# A nanobody against a PIN domain protein

The surface this nanobody covers belongs to a PIN domain-containing protein from Bacteroidota. It is mostly helical, with adjoining loops, and it mixes hydrophobic side chains with polar and charged ones.

Target sequence: MNHYFLDTNILVDFLANREPFGKFAMQILNKSLQKEWILWTSDNSILTSYYILSKEIGGSESRSKISRIIKFLEIQPTIKDHIQQALASDFKDLEDGVQHFCAASIEGIQGIITRNKKEFGLSQIPVFEPWELI

Starting nanobody sequence: QVQLQESGGGLVQPGGSLRLSCAASGFTFNDFLMSWVRQAPGEGREWVSFIVTFTDSAYYADSVKGRFTIARDNVKNTLYLLMDSLKSDDTAVYYCARVDEDTRELSWGQGTQVTVSS

The two are predicted to dock like this:
């Protein structure tokens, strides 16, 4: 059973059906549906996805879509330690840092899936673009 | 308990067309994903197409892209697969499958045979 963490952009790609990346996000979700992968995200990643998605499709529809996708995700809570580690790190984007340290705290995590591999250059765990795994 | 019933299969010549239907009953209101899966003799199951119910996004295997169209009718609670330009490689039993949004359980129908033969 493979465990992967989905960053914010992957969630938004799927929920907003952003091409060409939306199709890859759906194929990744299909691996979870076929019980090959367990997909994770963080509480912070969900809230950031809501914020981004709300600007595109409005708050009500964003809430509806997130309520449905969350049923197929494991959520790792962001804790103080994750934030402190991100603040002490050289991650240029603090949100990416927090996602990284949250993902790294998941037992058995095999990597982070993101379309911005370079943004996670400091990652302590493997980082994949969606098309590298499909 | 979900019950899925496929229909519309049959014998067709290469280049022909078929429309498969999948009628669903039971607890069908929480479908996350509905799909068509096929299995040729002696082979594993292959996901042909699926549609995510809350985004209406449709996805297709490369082997059928441009030839097959998935559609659903929420009023009739029915999933369709429109198959055009059929090839002998499309010969298989076609199954309707759904994923329950709450339990994450995968449910299958009994299948309908599609045979493409000259």

All structures and changes in binding described here come from computer prediction, with no laboratory measurement. Numbering runs sequentially along each chain and follows no antibody scheme. Each mutant is made from, and compared with, the current lead, which is initially the starting nanobody.

## CDR1 and CDR2 around target Arg68 and Phe14

The substitution p.Asp31Arg reverses a charge in CDR1, where Asp31 hydrogen-bonds through its backbone to target Arg68. Predicted affinity is essentially unchanged, and the lead keeps aspartate. Arg31 preserves the bond, which needs no particular side chain, and its nearness to the like charge of target Lys71 appears tolerable.

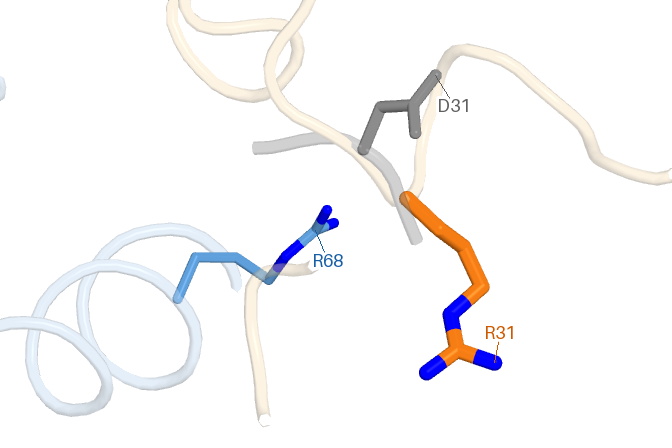
The p.Asp31Arg site beside target Arg68, with the old side chain gray, the new one orange and the target blue. Dashes in these pictures mark polar contacts in a single prediction; the text goes by what most predictions agree on, which may be fewer bonds.

In CDR2, p.Phe54Tyr adds a hydroxyl to a ring lying against target Phe14, Lys65, Arg68 and Ile69. The predicted effect is negative. The model cannot place this mutant reliably, so its contacts are unknown. One possibility is that the hydroxyl lacks room or a bonding partner.

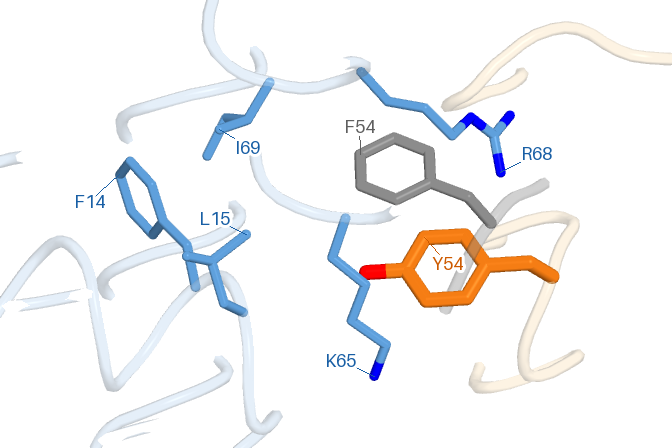
The p.Phe54Tyr site among target Phe14, Leu15, Lys65, Arg68 and Ile69.

Binder Val52 touches target Phe14 and Met26, and p.Val52Ile enlarges it by one carbon. This is predicted to be harmless but brings no gain, so valine stays. Isoleucine meets the same partners, suggesting that either branched hydrophobic residue serves.

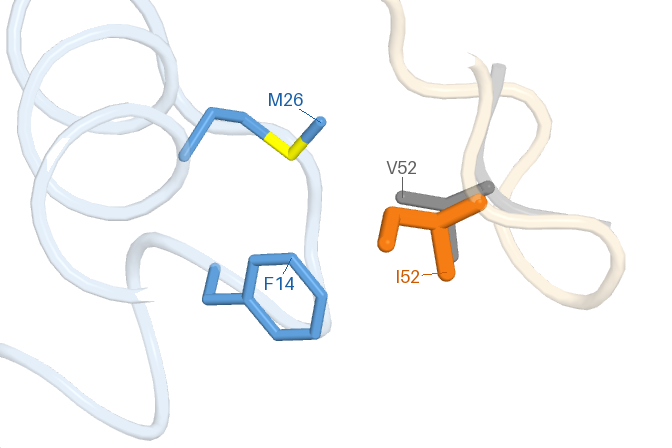
The p.Val52Ile site with target Phe14 and Met26.

With p.Phe54Asp, a short acid replaces the ring that contacts target Phe14, Lys65, Arg68 and Ile69. By the model, this mutant is less likely to bind, and no dependable structure emerges. Nearby positive charges might seem to invite an acid, but lysine and arginine also have long hydrocarbon stems, which may favor a nonpolar neighbor here.

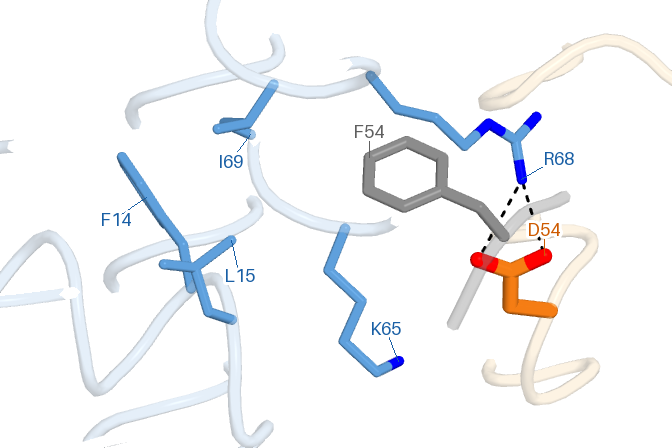
The p.Phe54Asp site among target Phe14, Lys65, Arg68 and Ile69.

The mutant p.Ser57Lys alters a CDR2 serine that hydrogen-bonds to target Asn17. Its predicted effect is neutral, and it is not carried forward. Lys57 lies against target Asn17, Glu19 and Met26 and forms a salt bridge with the glutamate. Binder Thr55 gains a backbone hydrogen bond to target Asn17, while binder Asp31 loses its bond to target Arg68. The gains may be offset by that loss, or by the cost of immobilizing a flexible lysine.

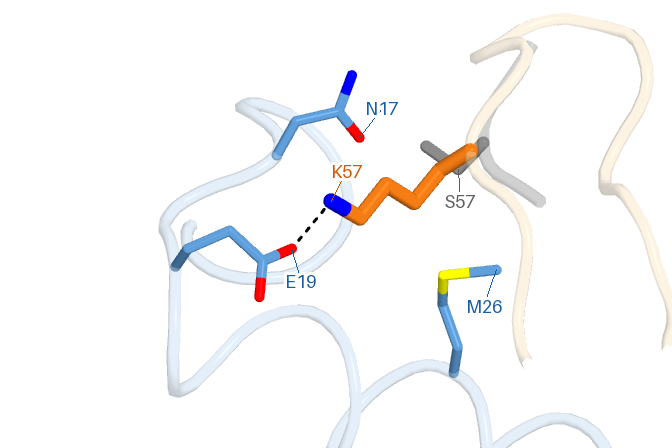
The p.Ser57Lys site with target Asn17, Glu19 and Met26.

## The target helix bearing Met26 and Gln34, and the Asn17 loop

The double mutant p.Phe50Ser/p.Phe54Ile removes two CDR2 rings. Phe50 rests on target Met26 and Asn30, and Phe54 on target Phe14, Lys65, Arg68 and Ile69. Predicted affinity is much higher, and this becomes the current lead.

Ser50 still touches target Met26, and Ile54 keeps the ring's partners except target Ile69. Binder Trp47, in the framework, now reaches target Lys23 and Met26, and binder Leu33 reaches target Asn30, although some contacts elsewhere disappear. Less bulk at position 50 may let its neighbors settle onto the helix, but this pair alone cannot assign credit.

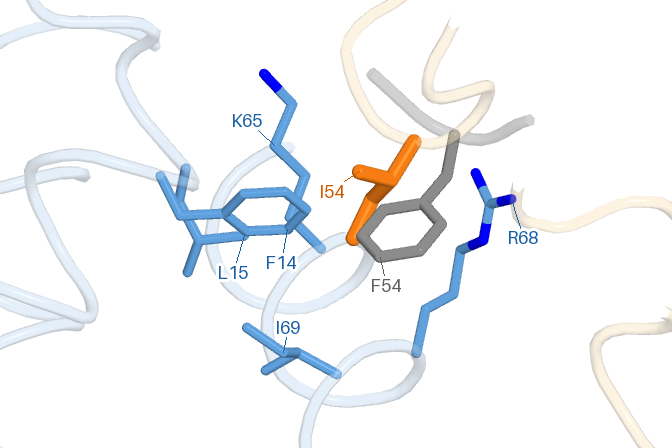
The p.Phe54Ile site among target Phe14, Lys65, Arg68 and Ile69.

Next, p.Phe32Tyr/p.Leu106Phe changes CDR1 Phe32, which contacts target Phe14, Leu33 and Phe72, and CDR3 Leu106, which only grazes target Gln34. The pair is predicted to be very harmful and yields no trustworthy complex. Burying a hydroxyl in a hydrophobic patch could be costly, as could the added bulk at position 106.

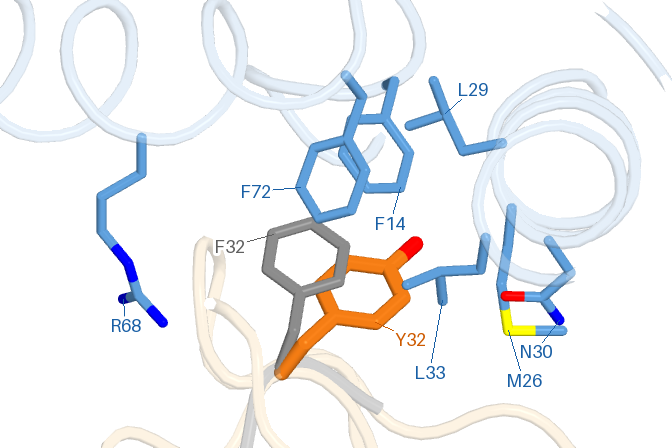
The p.Phe32Tyr site with target residues including Phe14, Leu29, Leu33 and Phe72.

In p.Ser57Gly/p.Leu106Thr, the binder exchanges the serine bonded to target Asn17 and the leucine that brushes target Gln34. The predicted effect is positive, and both substitutions enter the current lead. Thr106 hydrogen-bonds to target Gln34. Gly57 scarcely meets target Asn17, but binder Thr55 now bonds to that residue through both backbone and side chain. Threonine plausibly suits a polar amide better than leucine does, while glycine may let CDR2 adjust.

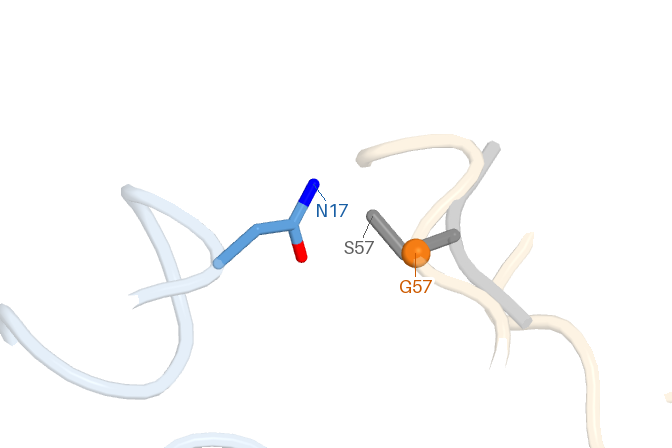
The p.Ser57Gly site beside target Asn17.

The mutant p.Gly57Ser/p.Thr106Val revisits both positions, replacing the glycine at the edge of target Asn17 and the threonine bonded to target Gln34. Predicted affinity is lower. Ser57 regains its bond to target Asn17, but binder Thr55 loses its own. Val106, similar in shape to threonine but without a hydroxyl, merely skims target Leu33. Lost hydrogen bonds at either site could account for the decline.

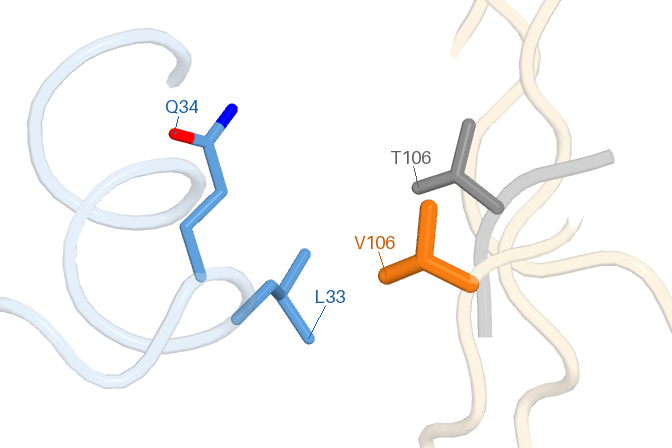
The p.Thr106Val site with target Leu33 and Gln34.

On its own, p.Ser50Phe restores the ring where binder Ser50 touches target Met26. The model makes this mutant less likely to bind. Phe50 still contacts the methionine, but binder Trp47 loses target Lys23 and Met26, and binder Leu33 loses target Asn30. New contacts elsewhere, including a salt bridge from binder Glu105 to target Lys35, apparently do not compensate. This isolates a preference for serine, probably because the ring holds its neighbors away from the helix.

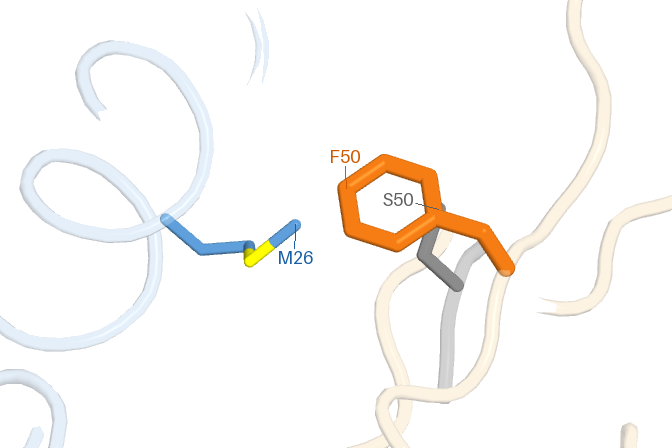
The p.Ser50Phe site against target Met26.

## The target surface from Phe14 to Phe72

The pair p.Phe32Trp/p.Glu101Thr enlarges the ring facing target Phe14, Leu33 and Phe72. It also removes a CDR3 glutamate that lies against target Arg68 and Phe72 and forms salt bridges with target Arg68 and Lys71. The predicted effect is strongly negative. With no reliable structure to inspect, crowding by tryptophan and loss of charge pairing both remain plausible causes.

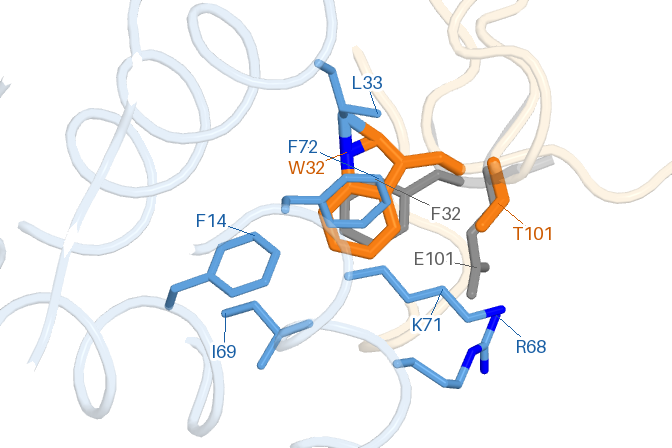
The p.Phe32Trp/p.Glu101Thr sites with target Phe14, Leu33, Arg68, Lys71 and Phe72.

In p.Phe32Leu/p.Gly57Ser, leucine replaces that same ring against target Phe14, Leu33 and Phe72, and serine replaces the glycine near target Asn17. Predicted affinity stays about level, and the current lead stands. Leu32 keeps target Leu33 and Phe72, while Ser57 takes over from binder Thr55 in bonding to target Asn17. Position 32 thus seems able to do without aromaticity. The tolerance of Ser57 also hints that Thr106 matters more than Gly57 in the earlier pairs, although compensation here is possible.

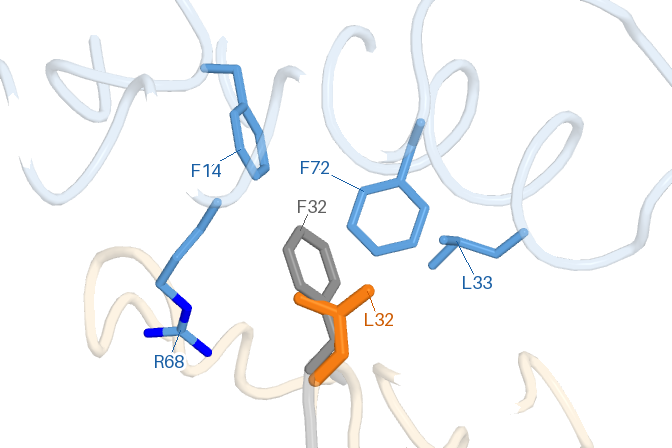
The p.Phe32Leu site with target Phe14, Leu33, Arg68 and Phe72.

Adjacent CDR1 residues change in p.Phe32Gln/p.Leu33Ile. Binder Phe32 sits on target Phe14, Leu33 and Phe72, and binder Leu33 on target Met26 and Asn30. By the model, the mutant is far less likely to bind, and its placement is uncertain. A polar amide may suit the hydrophobic patch poorly, and isoleucine, which branches nearer the backbone, may not fit where leucine does.

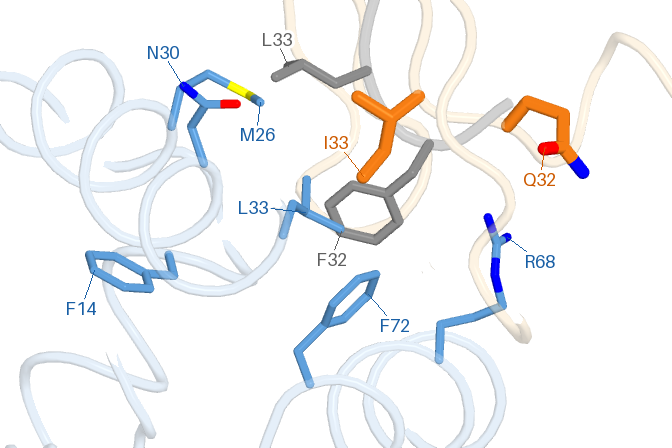
The p.Phe32Gln/p.Leu33Ile sites with target Phe14, Met26, Asn30, Leu33 and Phe72.

The single substitution p.Ile54Phe returns a ring to the CDR2 position touching target Phe14, Lys65 and Arg68. It is predicted to be helpful and joins the current lead. Phe54 also reaches target Ile69, and target Arg68 regains its bond to the backbone of binder Asp31 while losing one to binder Thr53. The broader ring probably fills this site better. The earlier gain from p.Phe50Ser/p.Phe54Ile therefore most likely comes from Ser50, which shows how a favorable pair can conceal a less favorable member.

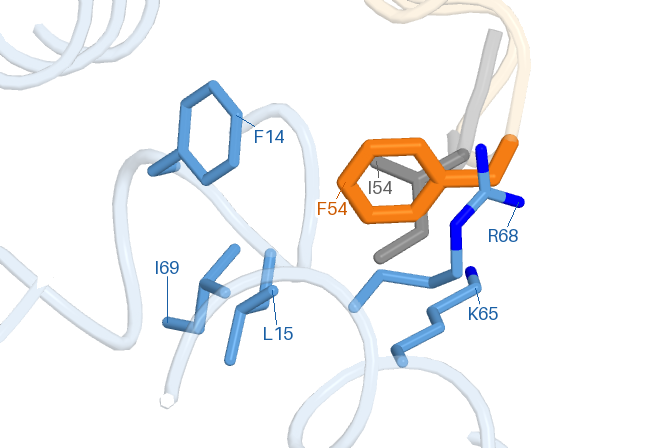
The p.Ile54Phe site among target Phe14, Lys65, Arg68 and Ile69.

In CDR3, p.Arg104Trp replaces an arginine that lies along target Leu33, Lys35 and Phe72 and hydrogen-bonds to the backbone of target Lys71. Predicted affinity is much lower. Trp104 retains target Leu33 and Phe72 but loses the rest, and binder Phe32, Leu33 and Trp47 each give up a contact. Arginine seems to offer a combination that a rigid indole cannot match here: a flexible stem for packing and a tip that reaches the target backbone.

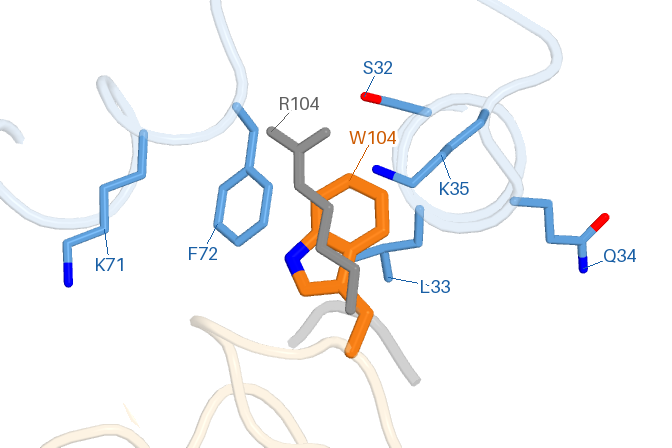
The p.Arg104Trp site with target Leu33, Lys35, Lys71 and Phe72.

## CDR1 and CDR2 around target Met26 and Asn17

The substitution p.Leu33Val shortens the binder leucine that meets target Met26 and Asn30. It is predicted to be very harmful. Val33 touches target Met26 and Leu33 but misses target Asn30. Binder Trp47 shifts from target Lys23 and Met26 to Gln27, and binder Phe32 loses target Phe14. Hydrophobicity alone appears insufficient, and leucine's length and shape may help seat the surrounding residues.

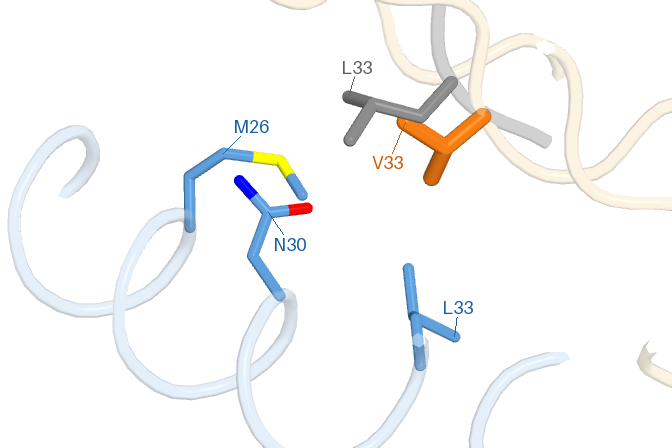
The p.Leu33Val site with target Met26, Asn30 and Leu33.

With p.Asp31Gln/p.Tyr59Leu, the binder changes the aspartate whose backbone bonds to target Arg68, along with a CDR2 tyrosine that bonds to target Asn17 and covers target Gly22, Lys23 and Met26. The predicted effect is sharply negative. Gln31 hardly reaches target Arg68, and Leu59 keeps only target Lys23 and Met26. Since position 31 tolerates arginine in the starting nanobody, losing the tyrosine's ring and hydroxyl is the likelier cause, though no mutant isolates it.

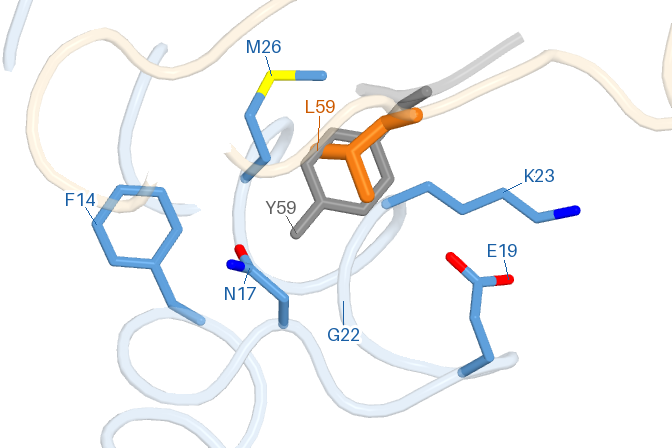
The p.Tyr59Leu site with target Asn17, Gly22, Lys23 and Met26.

The mutant p.Phe54Ser/p.Gly57Met removes the ring against target Phe14, Lys65, Arg68 and Ile69 and puts a long side chain where glycine skirts target Asn17. Predicted affinity is far lower, and the model settles on no convincing arrangement. Lost hydrophobic packing would agree with the other results at position 54, but methionine may contribute too.

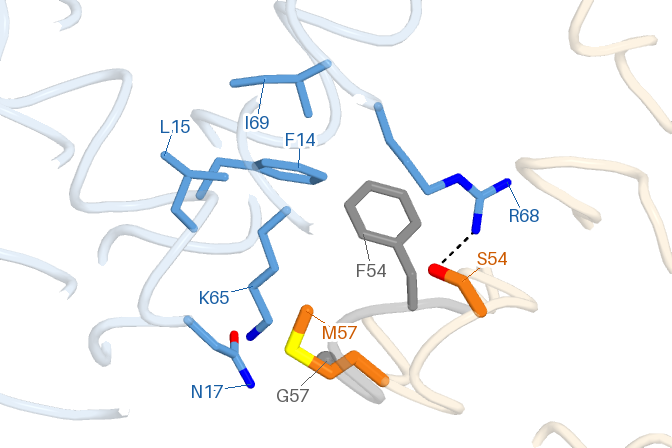
The p.Phe54Ser/p.Gly57Met sites with target Phe14, Asn17, Lys65, Arg68 and Ile69.

## The whole interface

The best-ranked variant is the lead produced by p.Ile54Phe. It differs from the start by p.Phe50Ser/p.Ser57Gly/p.Leu106Thr, its modelled interface is confident, and its predicted affinity is much higher.

Final nanobody sequence: QVQLQESGGGLVQPGGSLRLSCAASGFTFNDFLMSWVRQAPGEGREWVSSIVTFTDGAYYADSVKGRFTIARDNVKNTLYLLMDSLKSDDTAVYYCARVDEDTRETSWGQGTQVTVSS

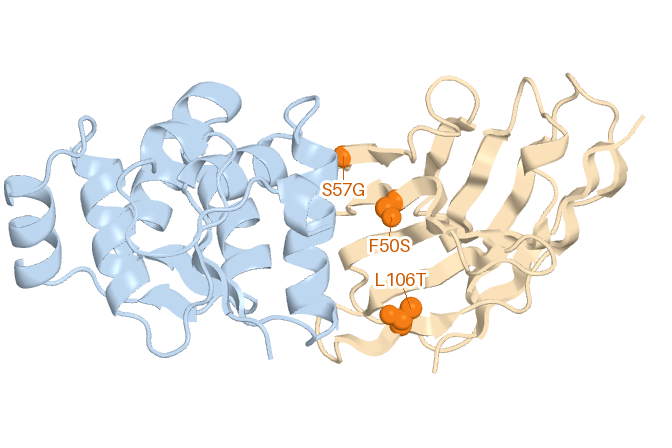
The final complex, with the target pale blue, the binder pale orange and the side chains that differ from the start as orange spheres.

Against this target, the predictions favor a hydrophobic center of well-matched shape. On the binder, that means phenylalanine at position 54 against target Phe14 and Ile69, phenylalanine or perhaps leucine at 32 against target Leu33 and Phe72, and leucine at 33 against target Met26 and Asn30. A small serine at 50 is preferred to phenylalanine, apparently letting binder Trp47 reach target Lys23 and Met26. Position 52 accepts valine or isoleucine.

Around this center, the predictions favor binder Arg104 reaching the target backbone. With less certainty, because the evidence comes from paired substitutions, they favor binder Tyr59 beside target Asn17, binder Glu101 paired with target Arg68 and Lys71, and binder Thr106 bonded to target Gln34. Binder positions 31 and 57 appear more permissive. The choices to avoid, by the model, are polar or charged groups at 54, phenylalanine at 50, valine at 33, tryptophan at 104 and, more tentatively, larger or polar side chains at 32.